The target is the ribosomal processing cysteine protease Prp from a Clostridiaceae bacterium.

Target sequence (residues cited without a prefix): MIEVRVSKWGGVCSLVVEGHAGAAPKGRDIVCAAASALVYALDGTLRAFGAVVEGGLSPGRAVIRCGDNDRVRTAFLVAAVGFAQLQASYPQFVRASFEGLSC

Starting antibody Fv (heavy chain H: and light chain L:, each numbered sequentially): VH: QVQLVQSGAEVKKPGASVKVSCKASGYNFTDTSMHWVRQAPGQGLEWMGETDTSNGKTTYNEKFKGKATMTRDTSTSTAYMELSSLRSEDTAVYYCTIQHEDYLALAYWGQGTLVTVSS VL: DIVMTQTPLSLSVTPGQPASISCRSSQSLELSEGSYLLEWYLQKPGQSPKLLIYKASNRASGVPDRFSGSGSGTGFTLKISRVEAEDVGVYYCFQLLKPPGTFGGGTKLEIK

Structure prediction before any mutation:
Amino acid sequence: MIEVRVSKWGGVCSLVVEGHAGAAPKGRDIVCAAASALVYALDGTLRAFGAVVEGGLSPGRAVIRCGDNDRVRTAFLVAAVGFAQLQASYPQFVRASFEGLSC
Amino acid sequence: QVQLVQSGAEVKKPGASVKVSCKASGYNFTDTSMHWVRQAPGQGLEWMGETDTSNGKTTYNEKFKGKATMTRDTSTSTAYMELSSLRSEDTAVYYCTIQHEDYLALAYWGQGTLVTVSS
Amino acid sequence: DIVMTQTPLSLSVTPGQPASISCRSSQSLELSEGSYLLEWYLQKPGQSPKLLIYKASNRASGVPDRFSGSGSGTGFTLKISRVEAEDVGVYYCFQLLKPPGTFGGGTKLEIK
Repeated sequence: MIEVRVSKWGGVCSLVVEGHAGAAPKGRDIVCAAASALVYALDGTLRAFGAVVEGGLSPGRAVIRCGDNDRVRTAFLVAAVGFAQLQASYPQFVRASFEGLSC
Repeated sequence: QVQLVQSGAEVKKPGASVKVSCKASGYNFTDTSMHWVRQAPGQGLEWMGETDTSNGKTTYNEKFKGKATMTRDTSTSTAYMELSSLRSEDTAVYYCTIQHEDYLALAYWGQGTLVTVSS
Repeated sequence: DIVMTQTPLSLSVTPGQPASISCRSSQSLELSEGSYLLEWYLQKPGQSPKLLIYKASNRASGVPDRFSGSGSGTGFTLKISRVEAEDVGVYYCFQLLKPPGTFGGGTKLEIK
């Protein structure tokens, strides 16, 4: 199960992704690959903005936190929509929750 | 230059209401939430709540739910805080303030609005 | 609610001498590994609060280097290496990591 939390609170946008889907053997798990692509796209976009990004990316856990503004909020919304769609397609492997952002 | 300019001092009687304004300039108003902080005479600072200026959603300190109503007008880049059913203990200076996006800290403050509630 | 406890309540300091103010939180203020969302403010008489320190140890723009912040977890310290007359006022610690935002009770700094 991949657990995803996307939130905005106190001027901070946050993404926390934990776990693994277990949909296929390592290297062939399309659900884990999709989740990783969303995480890396968010991280890369925020760094391309020149934003200060808190947190870290490690096996089985990703934390991305960034000070809010229109660009940052939009990037997090894209990630949130992506995880909502992934949950809709693979509800047995992905559980996502969203707070302070419209999805 | 980021500026937050608040409305002038108010004197009110118990039971009345007051609406304090905070006009923002020098940044994109919808980028960050507007925060409100209270300071009663001779007392410390107290966080009241914040409004997400992009969508109008407000998070209140539970102590001020039902007392304070926080709103904003994006067309004028102005935030508002209304206090209802005023009592003498609502006498305080009220500040608006915003975070610096990189510091994640309340870096820019209004000049404060004194609200005095007396019979 | 995260309770923020400041000590001392007041300080009287000879100009040029150091000062130290403590802030303790009832819960950890860790934002991410090694990063703590703890702020220090100075409110000079008759003025709005001014940010001194963000993320526990970083000076805000324009803050003199005689001010330094330190700490981790639940215990934080603001130090002034050599107090000047302009440093008079009330110092507050603050957190907004978890709602509601909470200030410490304040520490009044005076010059002897």

All structures and binding outcomes here are computer predictions, with nothing measured experimentally.

## Round 1: H:Thr32 and L:Pro99

The mutations are H:Thr32 to His and L:Pro99 to Glu. The threonine, in CDR-H1, only grazes Arg73, while the proline, in CDR-L3, rests against Trp9. The pair is predicted to be strongly deleterious, so the starting design remains the baseline. No reliable bound structure emerges. A carboxylate may be a poor substitute for a nonpolar ring beside tryptophan.

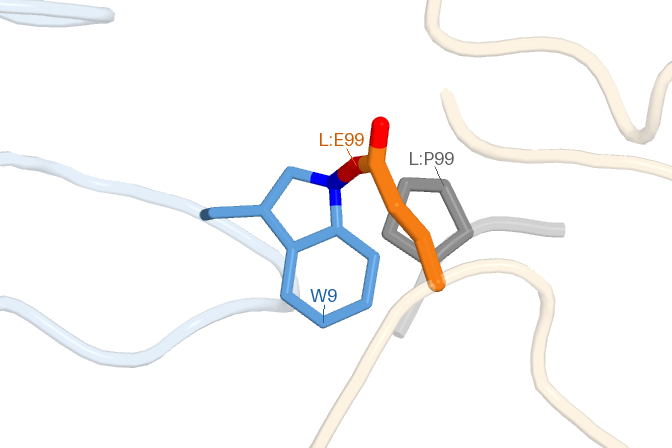
L:Pro99 to Glu beside Trp9, with the old side chain gray, the new one orange and target residues blue. Each close-up shows one of several predicted models, with close polar atoms joined by dashes; some don't hold up in repeat predictions, and the text doesn't count them.

## Round 2: H:Glu101 and L:Ser32

H:Glu101 to Asp shortens a CDR-H3 side chain that hydrogen-bonds to Asn69, and L:Ser32 to Gly removes a CDR-L1 hydroxyl bonded to Glu54. Predicted affinity decreases. The variant cannot be placed with confidence, but both mutations plausibly cost a hydrogen bond.

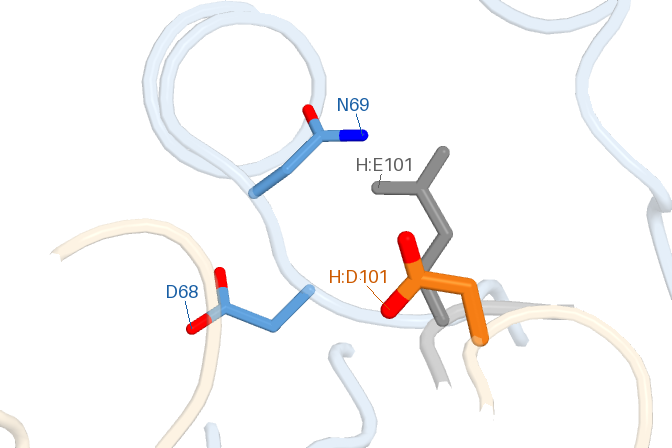
H:Glu101 to Asp, with Asp68 and Asn69.

## Round 3: H:Gln99 and H:Leu104

H:Gln99 to Thr and H:Leu104 to Met both lie in CDR-H3. The glutamine hydrogen-bonds to the backbone of Gly10 and Gly11, and the leucine contacts Val12. Together they are predicted to strengthen binding, and the variant becomes the baseline.

H:Thr99 hardly reaches the glycines, but H:Met104 spreads across Val12, Glu54, Cys66 and Gly67, and H:Glu101 gains contact with Gly67. The longer, flexible methionine probably adds enough packing to outweigh the lost hydrogen bonds.

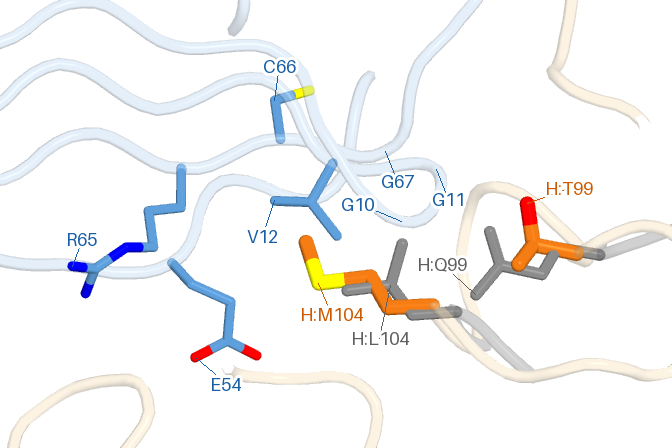
H:Leu104 to Met and H:Gln99 to Thr, with Gly10, Gly11, Val12, Glu54, Cys66 and Gly67.

## Round 4: H:Glu101 and L:Ser35

Next come H:Glu101 to Tyr and L:Ser35 to Gly. The glutamate touches Gly67 and bonds to Asn69, and the CDR-L1 serine bonds to Glu54. Predicted affinity decreases sharply, and the binding geometry is uncertain. The bulky ring may fit poorly, and glycine cannot replace the hydroxyl.

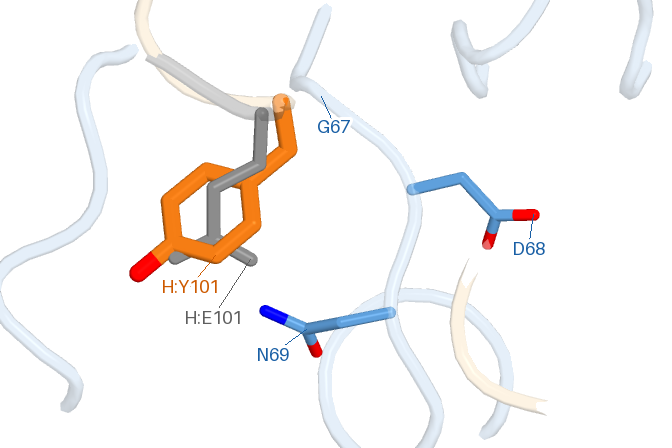
H:Glu101 to Tyr overlaid on the baseline pose, with Gly67, Asp68 and Asn69.

## Round 5: H:Ser54 and H:Asp102

H:Ser54 to Gly alters a CDR-H2 residue that brushes Arg73, and H:Asp102 to Glu lengthens a CDR-H3 residue lying against Val52. The combination is predicted to diminish binding. H:Glu102 still meets Val52, and H:Gly54 has no lasting contact. These small differences do not explain the result.

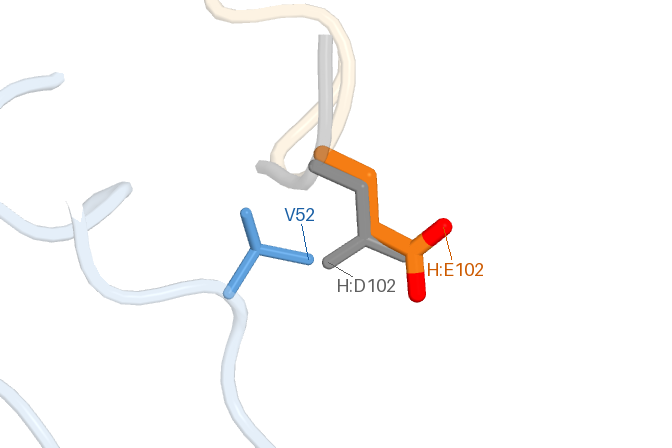
H:Asp102 to Glu beside Val52.

## Round 6: H:Thr59 and L:Pro99

H:Thr59 to Val changes a CDR-H2 residue with no stable target contact in the baseline, while L:Pro99 to Val replaces the ring against Trp9. This is predicted to weaken binding. H:Val59 finds no partner, and L:Val99 still touches Trp9, but the framework residue H:Trp47 no longer does. Proline may contribute loop rigidity as well as nonpolar surface.

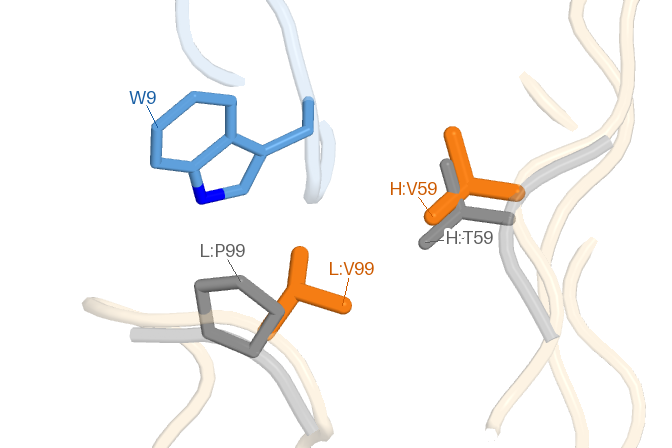
L:Pro99 to Val and H:Thr59 to Val, with Trp9.

## Round 7: H:Asp52 and L:Lys55

H:Asp52 to Asn in CDR-H2 and L:Lys55 to Gln in CDR-L2 neutralize residues that form salt bridges with Lys8 and Glu54, respectively. Predicted affinity decreases greatly, and no dependable complex is obtained. Amides can hydrogen-bond but carry no charge, which suggests that at least one of these ion pairs matters.

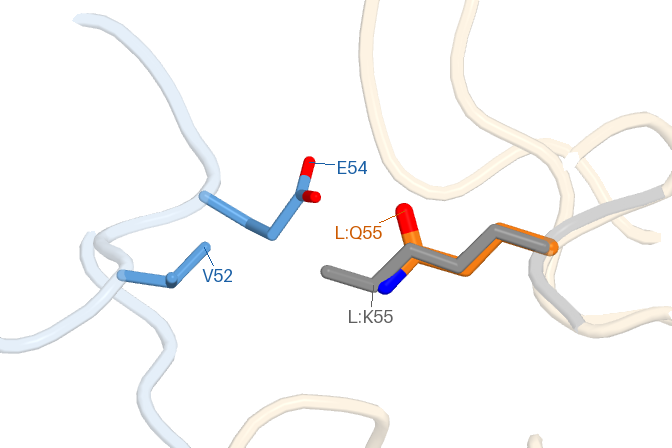
L:Lys55 to Gln overlaid on the baseline pose, with Val52 and Glu54.

## Round 8: H:Glu101 and L:Gly101

H:Glu101 to Thr replaces the partner of Gly67 and Asn69, and L:Gly101 to Met adds a side chain where CDR-L3 skims Trp9. The pair is predicted to be deleterious.

H:Thr101 keeps Gly67 but bonds to the Asp68 backbone in place of Asn69. L:Met101 reaches Trp9, while H:Trp47 and L:Leu96 lose it. The new contacts seem to come at the expense of better ones.

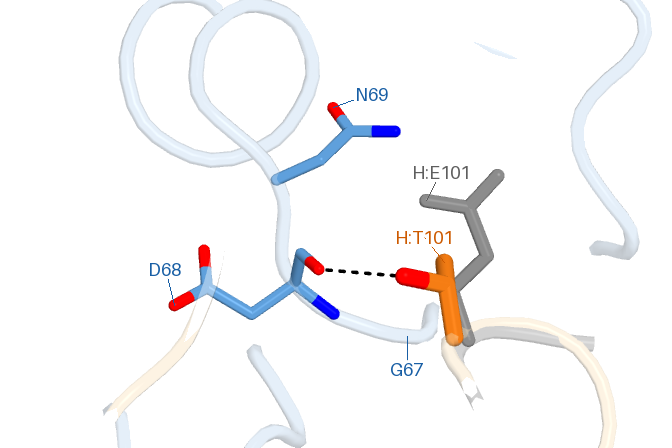
H:Glu101 to Thr, with Gly67, Asp68 and Asn69.

## Round 9: H:Asp31 and L:Ser35

The mutations are H:Asp31 to Lys and L:Ser35 to His. The CDR-H1 aspartate lies against Asn69, bonds to the Asp70 backbone and holds Arg73 through its own backbone. The serine bonds to Glu54. The changes are predicted to weaken binding severely, leaving no trustworthy pose. Lysine's side chain cannot accept a hydrogen bond as aspartate's does, and Arg73 may repel it.

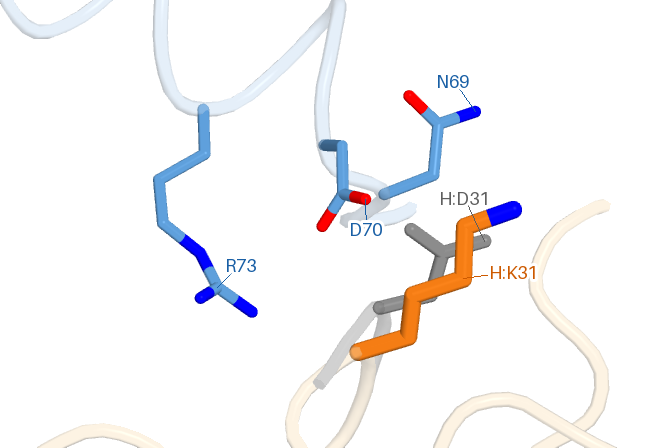
H:Asp31 to Lys, with Asn69, Asp70 and Arg73.

## Round 10: H:Met104 and L:Leu31

H:Met104 to Leu reverts the residue covering Val12, Glu54, Cys66 and Gly67. L:Leu31 to Phe enlarges a CDR-L1 residue that touches Glu54 and Arg65 and bonds to the latter through its backbone. Predicted affinity decreases.

L:Phe31 preserves those contacts, but H:Leu104 covers only Val12, and H:Glu101 loses Gly67. This supports a role for methionine's reach without isolating it.

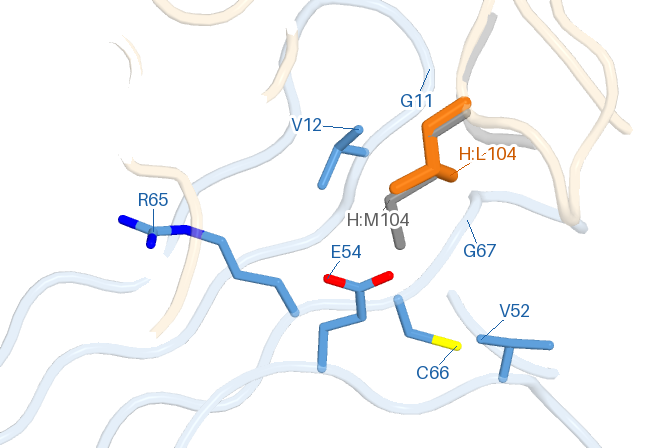
H:Met104 to Leu, with Val12, Glu54, Cys66, Gly67 and their neighbors.

## Round 11: L:Leu97 and L:Pro99

L:Leu97 to Ala and L:Pro99 to Thr both affect CDR-L3, where the leucine's backbone bonds to Trp9 and the proline rests against it. They are predicted to diminish binding markedly.

L:Thr99 retains Trp9, but L:Ala97 scarcely meets it. H:Trp47 also loses its packing with Trp9, as L:Ser32 does with Glu54. When side-chain mutations break a backbone bond, the loop has probably shifted.

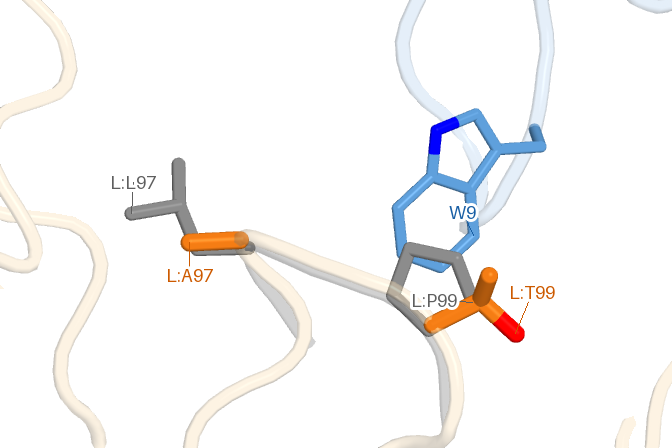
L:Pro99 to Thr and L:Leu97 to Ala, with Trp9.

## Round 12: H:Glu50 and H:Thr59

CDR-H2 receives H:Glu50 to Thr and H:Thr59 to Lys. The glutamate contacts Trp9 and bonds to the Gly10 backbone, while H:Thr59 has no consistent partner. The pair is predicted to boost binding and is carried forward.

H:Lys59 lies along Trp9 and forms a salt bridge with the target's Glu99. H:Thr50 and H:Ser33 meet Gly10, while H:His35 and H:Ser33 bond to the backbones of Gly10 and Gly11, respectively. H:Trp47 loses Trp9, and L:Leu31 loses its Glu54 contact and Arg65 bond. The smaller threonine may let the glycine loop settle closer, while lysine supplies both a nonpolar stem and a complementary charge.

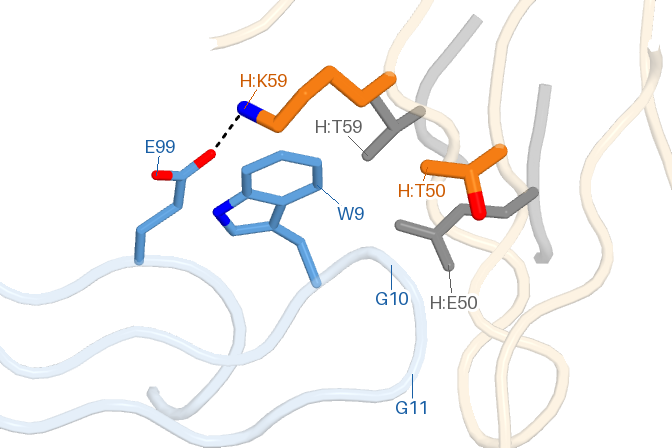
H:Glu50 to Thr and H:Thr59 to Lys, with the target's Trp9, Gly10, Gly11 and Glu99.

## Round 13: H:Asn55 and H:Lys59

H:Asn55 to Ser changes a CDR-H2 residue at the fringe of Lys8 and Gly100, and H:Lys59 to Phe replaces the partner of Trp9 and Glu99. Predicted affinity decreases steeply. Neither new residue holds a target contact, although H:Trp47 regains Trp9. Losing the salt bridge without gaining aromatic packing is a likely cause.

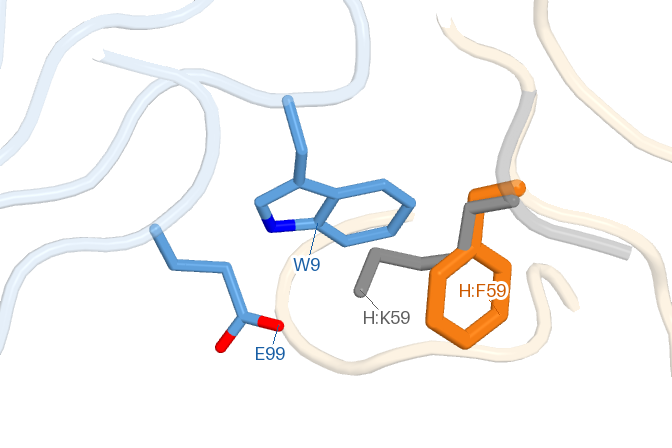
H:Lys59 to Phe, with the target's Trp9 and Glu99.

## Round 14: H:Ser33 and H:Glu101

H:Ser33 to Gln enlarges the CDR-H1 residue that touches Gly10 and bonds to Gly11. H:Glu101 to Lys reverses the charge of Asn69's partner. The result is predicted to be highly deleterious.

H:Gln33 bonds to both glycine backbones, but H:Thr50 loses its Gly10 packing, H:His35 its Gly10 bond and H:Ser54 a bond to Lys8. H:Lys101 touches Gly67 without bonding to Asn69. That loss and crowding at the glycines could both contribute.

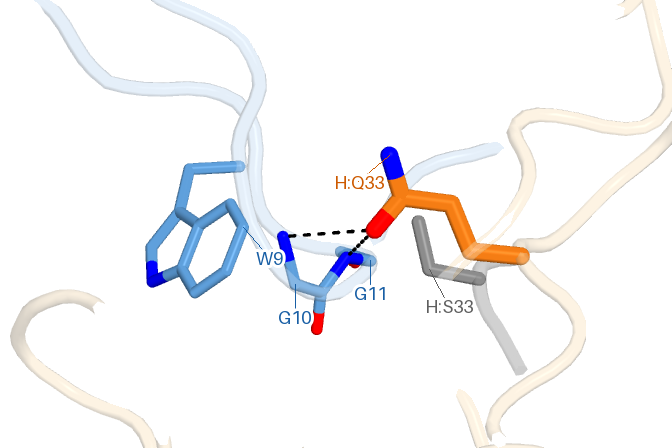
H:Ser33 to Gln, with Trp9, Gly10 and Gly11.

## Round 15: H:Thr99 and L:Leu37

H:Thr99 to Asn changes a residue that only skims Gly10 and Gly11, and L:Leu37 to Ile reshapes a CDR-L1 contact with Arg65. The pair is predicted to be beneficial and joins the baseline.

H:Asn99 bonds to the Gly10 backbone and rests against Gly11, and L:Ile37 keeps Arg65. L:Leu31 regains Glu54, while H:Met104 loses a contact with Val52. The amide appears to reach backbone that threonine misses, though isoleucine may also help.

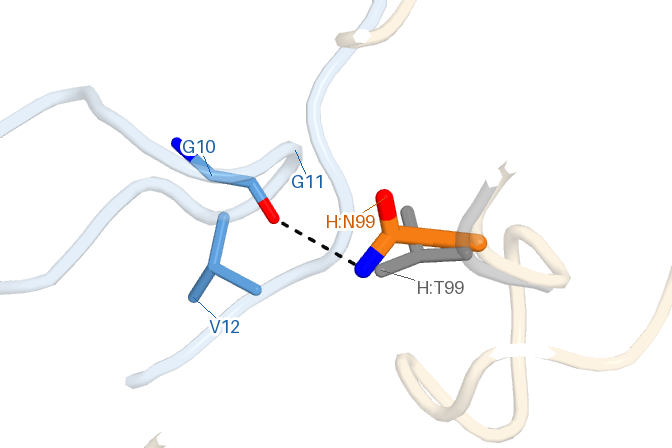
H:Thr99 to Asn, with Gly10, Gly11 and Val12.

## Round 16: H:Thr32 and L:Ile37

H:Thr32 to Lys replaces a residue in light contact with Gly11, Asp68 and Arg73, and L:Ile37 to Leu reverts the one against Arg65. They are predicted to weaken binding substantially.

Neither new residue engages the target stably. Despite some gains elsewhere, H:Asp31 loses a backbone bond with Asn69, and H:Ser33 loses both glycines. As with histidine in round 1, a large side chain here may disturb CDR-H1.

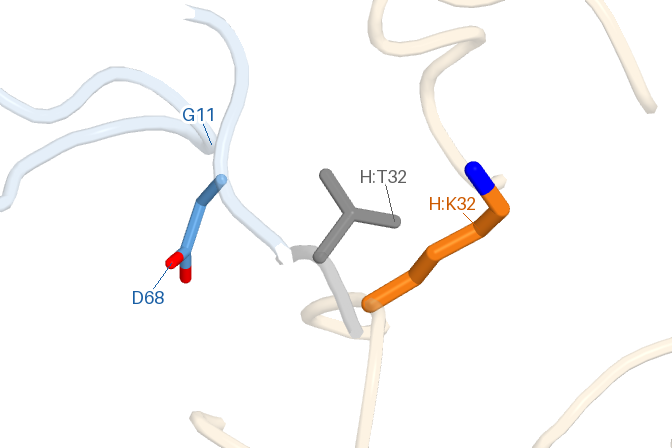
H:Thr32 to Lys, with Gly11 and Asp68.

## Round 17: H:Asp52 and H:Ser54

H:Asp52 to Ala and H:Ser54 to Gly replace a salt-bridge partner and a hydrogen-bond partner of Lys8. The aspartate also sits near the like-charged Asp68. Predicted affinity decreases sharply, and no credible pose remains. Releasing Lys8 probably costs more than any relief of repulsion returns.

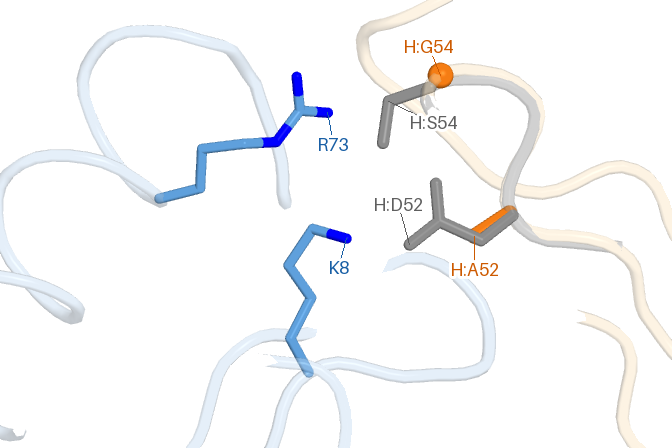
H:Asp52 to Ala and H:Ser54 to Gly overlaid on the baseline pose, with Lys8 and Arg73.

## What the predictions favor

The best design comes from round 15 and differs from the start by H:Glu50 to Thr, H:Thr59 to Lys, H:Gln99 to Asn, H:Leu104 to Met and L:Leu37 to Ile. Its interface is confidently modelled, and it is predicted to bind far better than the start.

Final sequence: VH: QVQLVQSGAEVKKPGASVKVSCKASGYNFTDTSMHWVRQAPGQGLEWMGTTDTSNGKTKYNEKFKGKATMTRDTSTSTAYMELSSLRSEDTAVYYCTINHEDYMALAYWGQGTLVTVSS VL: DIVMTQTPLSLSVTPGQPASISCRSSQSLELSEGSYILEWYLQKPGQSPKLLIYKASNRASGVPDRFSGSGSGTGFTLKISRVEAEDVGVYYCFQLLKPPGTFGGGTKLEIK

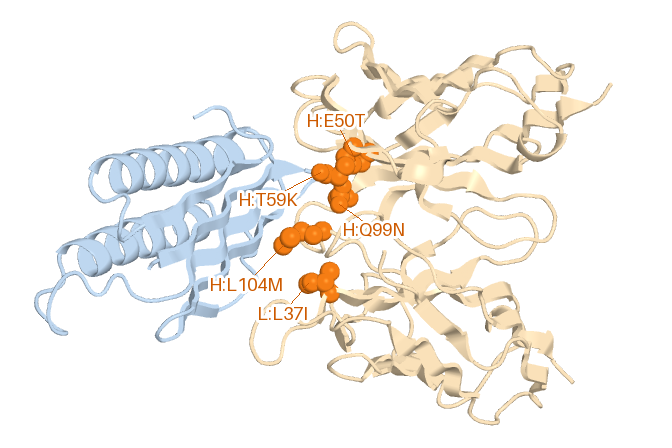
The final complex, with the target pale blue, the binder pale orange and side chains that differ from the start as orange spheres.

Because mutations come in pairs, single-position preferences are inferences. Around Lys8 and Trp9, the predictions favor acidic H:Asp52, the hydroxyl of H:Ser54, rigid L:Pro99 in an undisturbed CDR-L3, and long, positive H:Lys59 reaching the target's Glu99. The Gly10 and Gly11 backbone suits the polar set H:Ser33, H:His35, H:Thr50 and H:Asn99.

Elsewhere they favor flexible, nonpolar H:Met104 between Val12 and Gly67, aliphatic L:Leu31 and L:Ile37 against Arg65, and acidic H:Asp31 and H:Glu101 beside Asn69. They disfavor reversing those charges, shortening H:Glu101, enlarging H:Thr32 or H:Ser33, replacing L:Pro99, and removing the polar side chains around Lys8 and Glu54.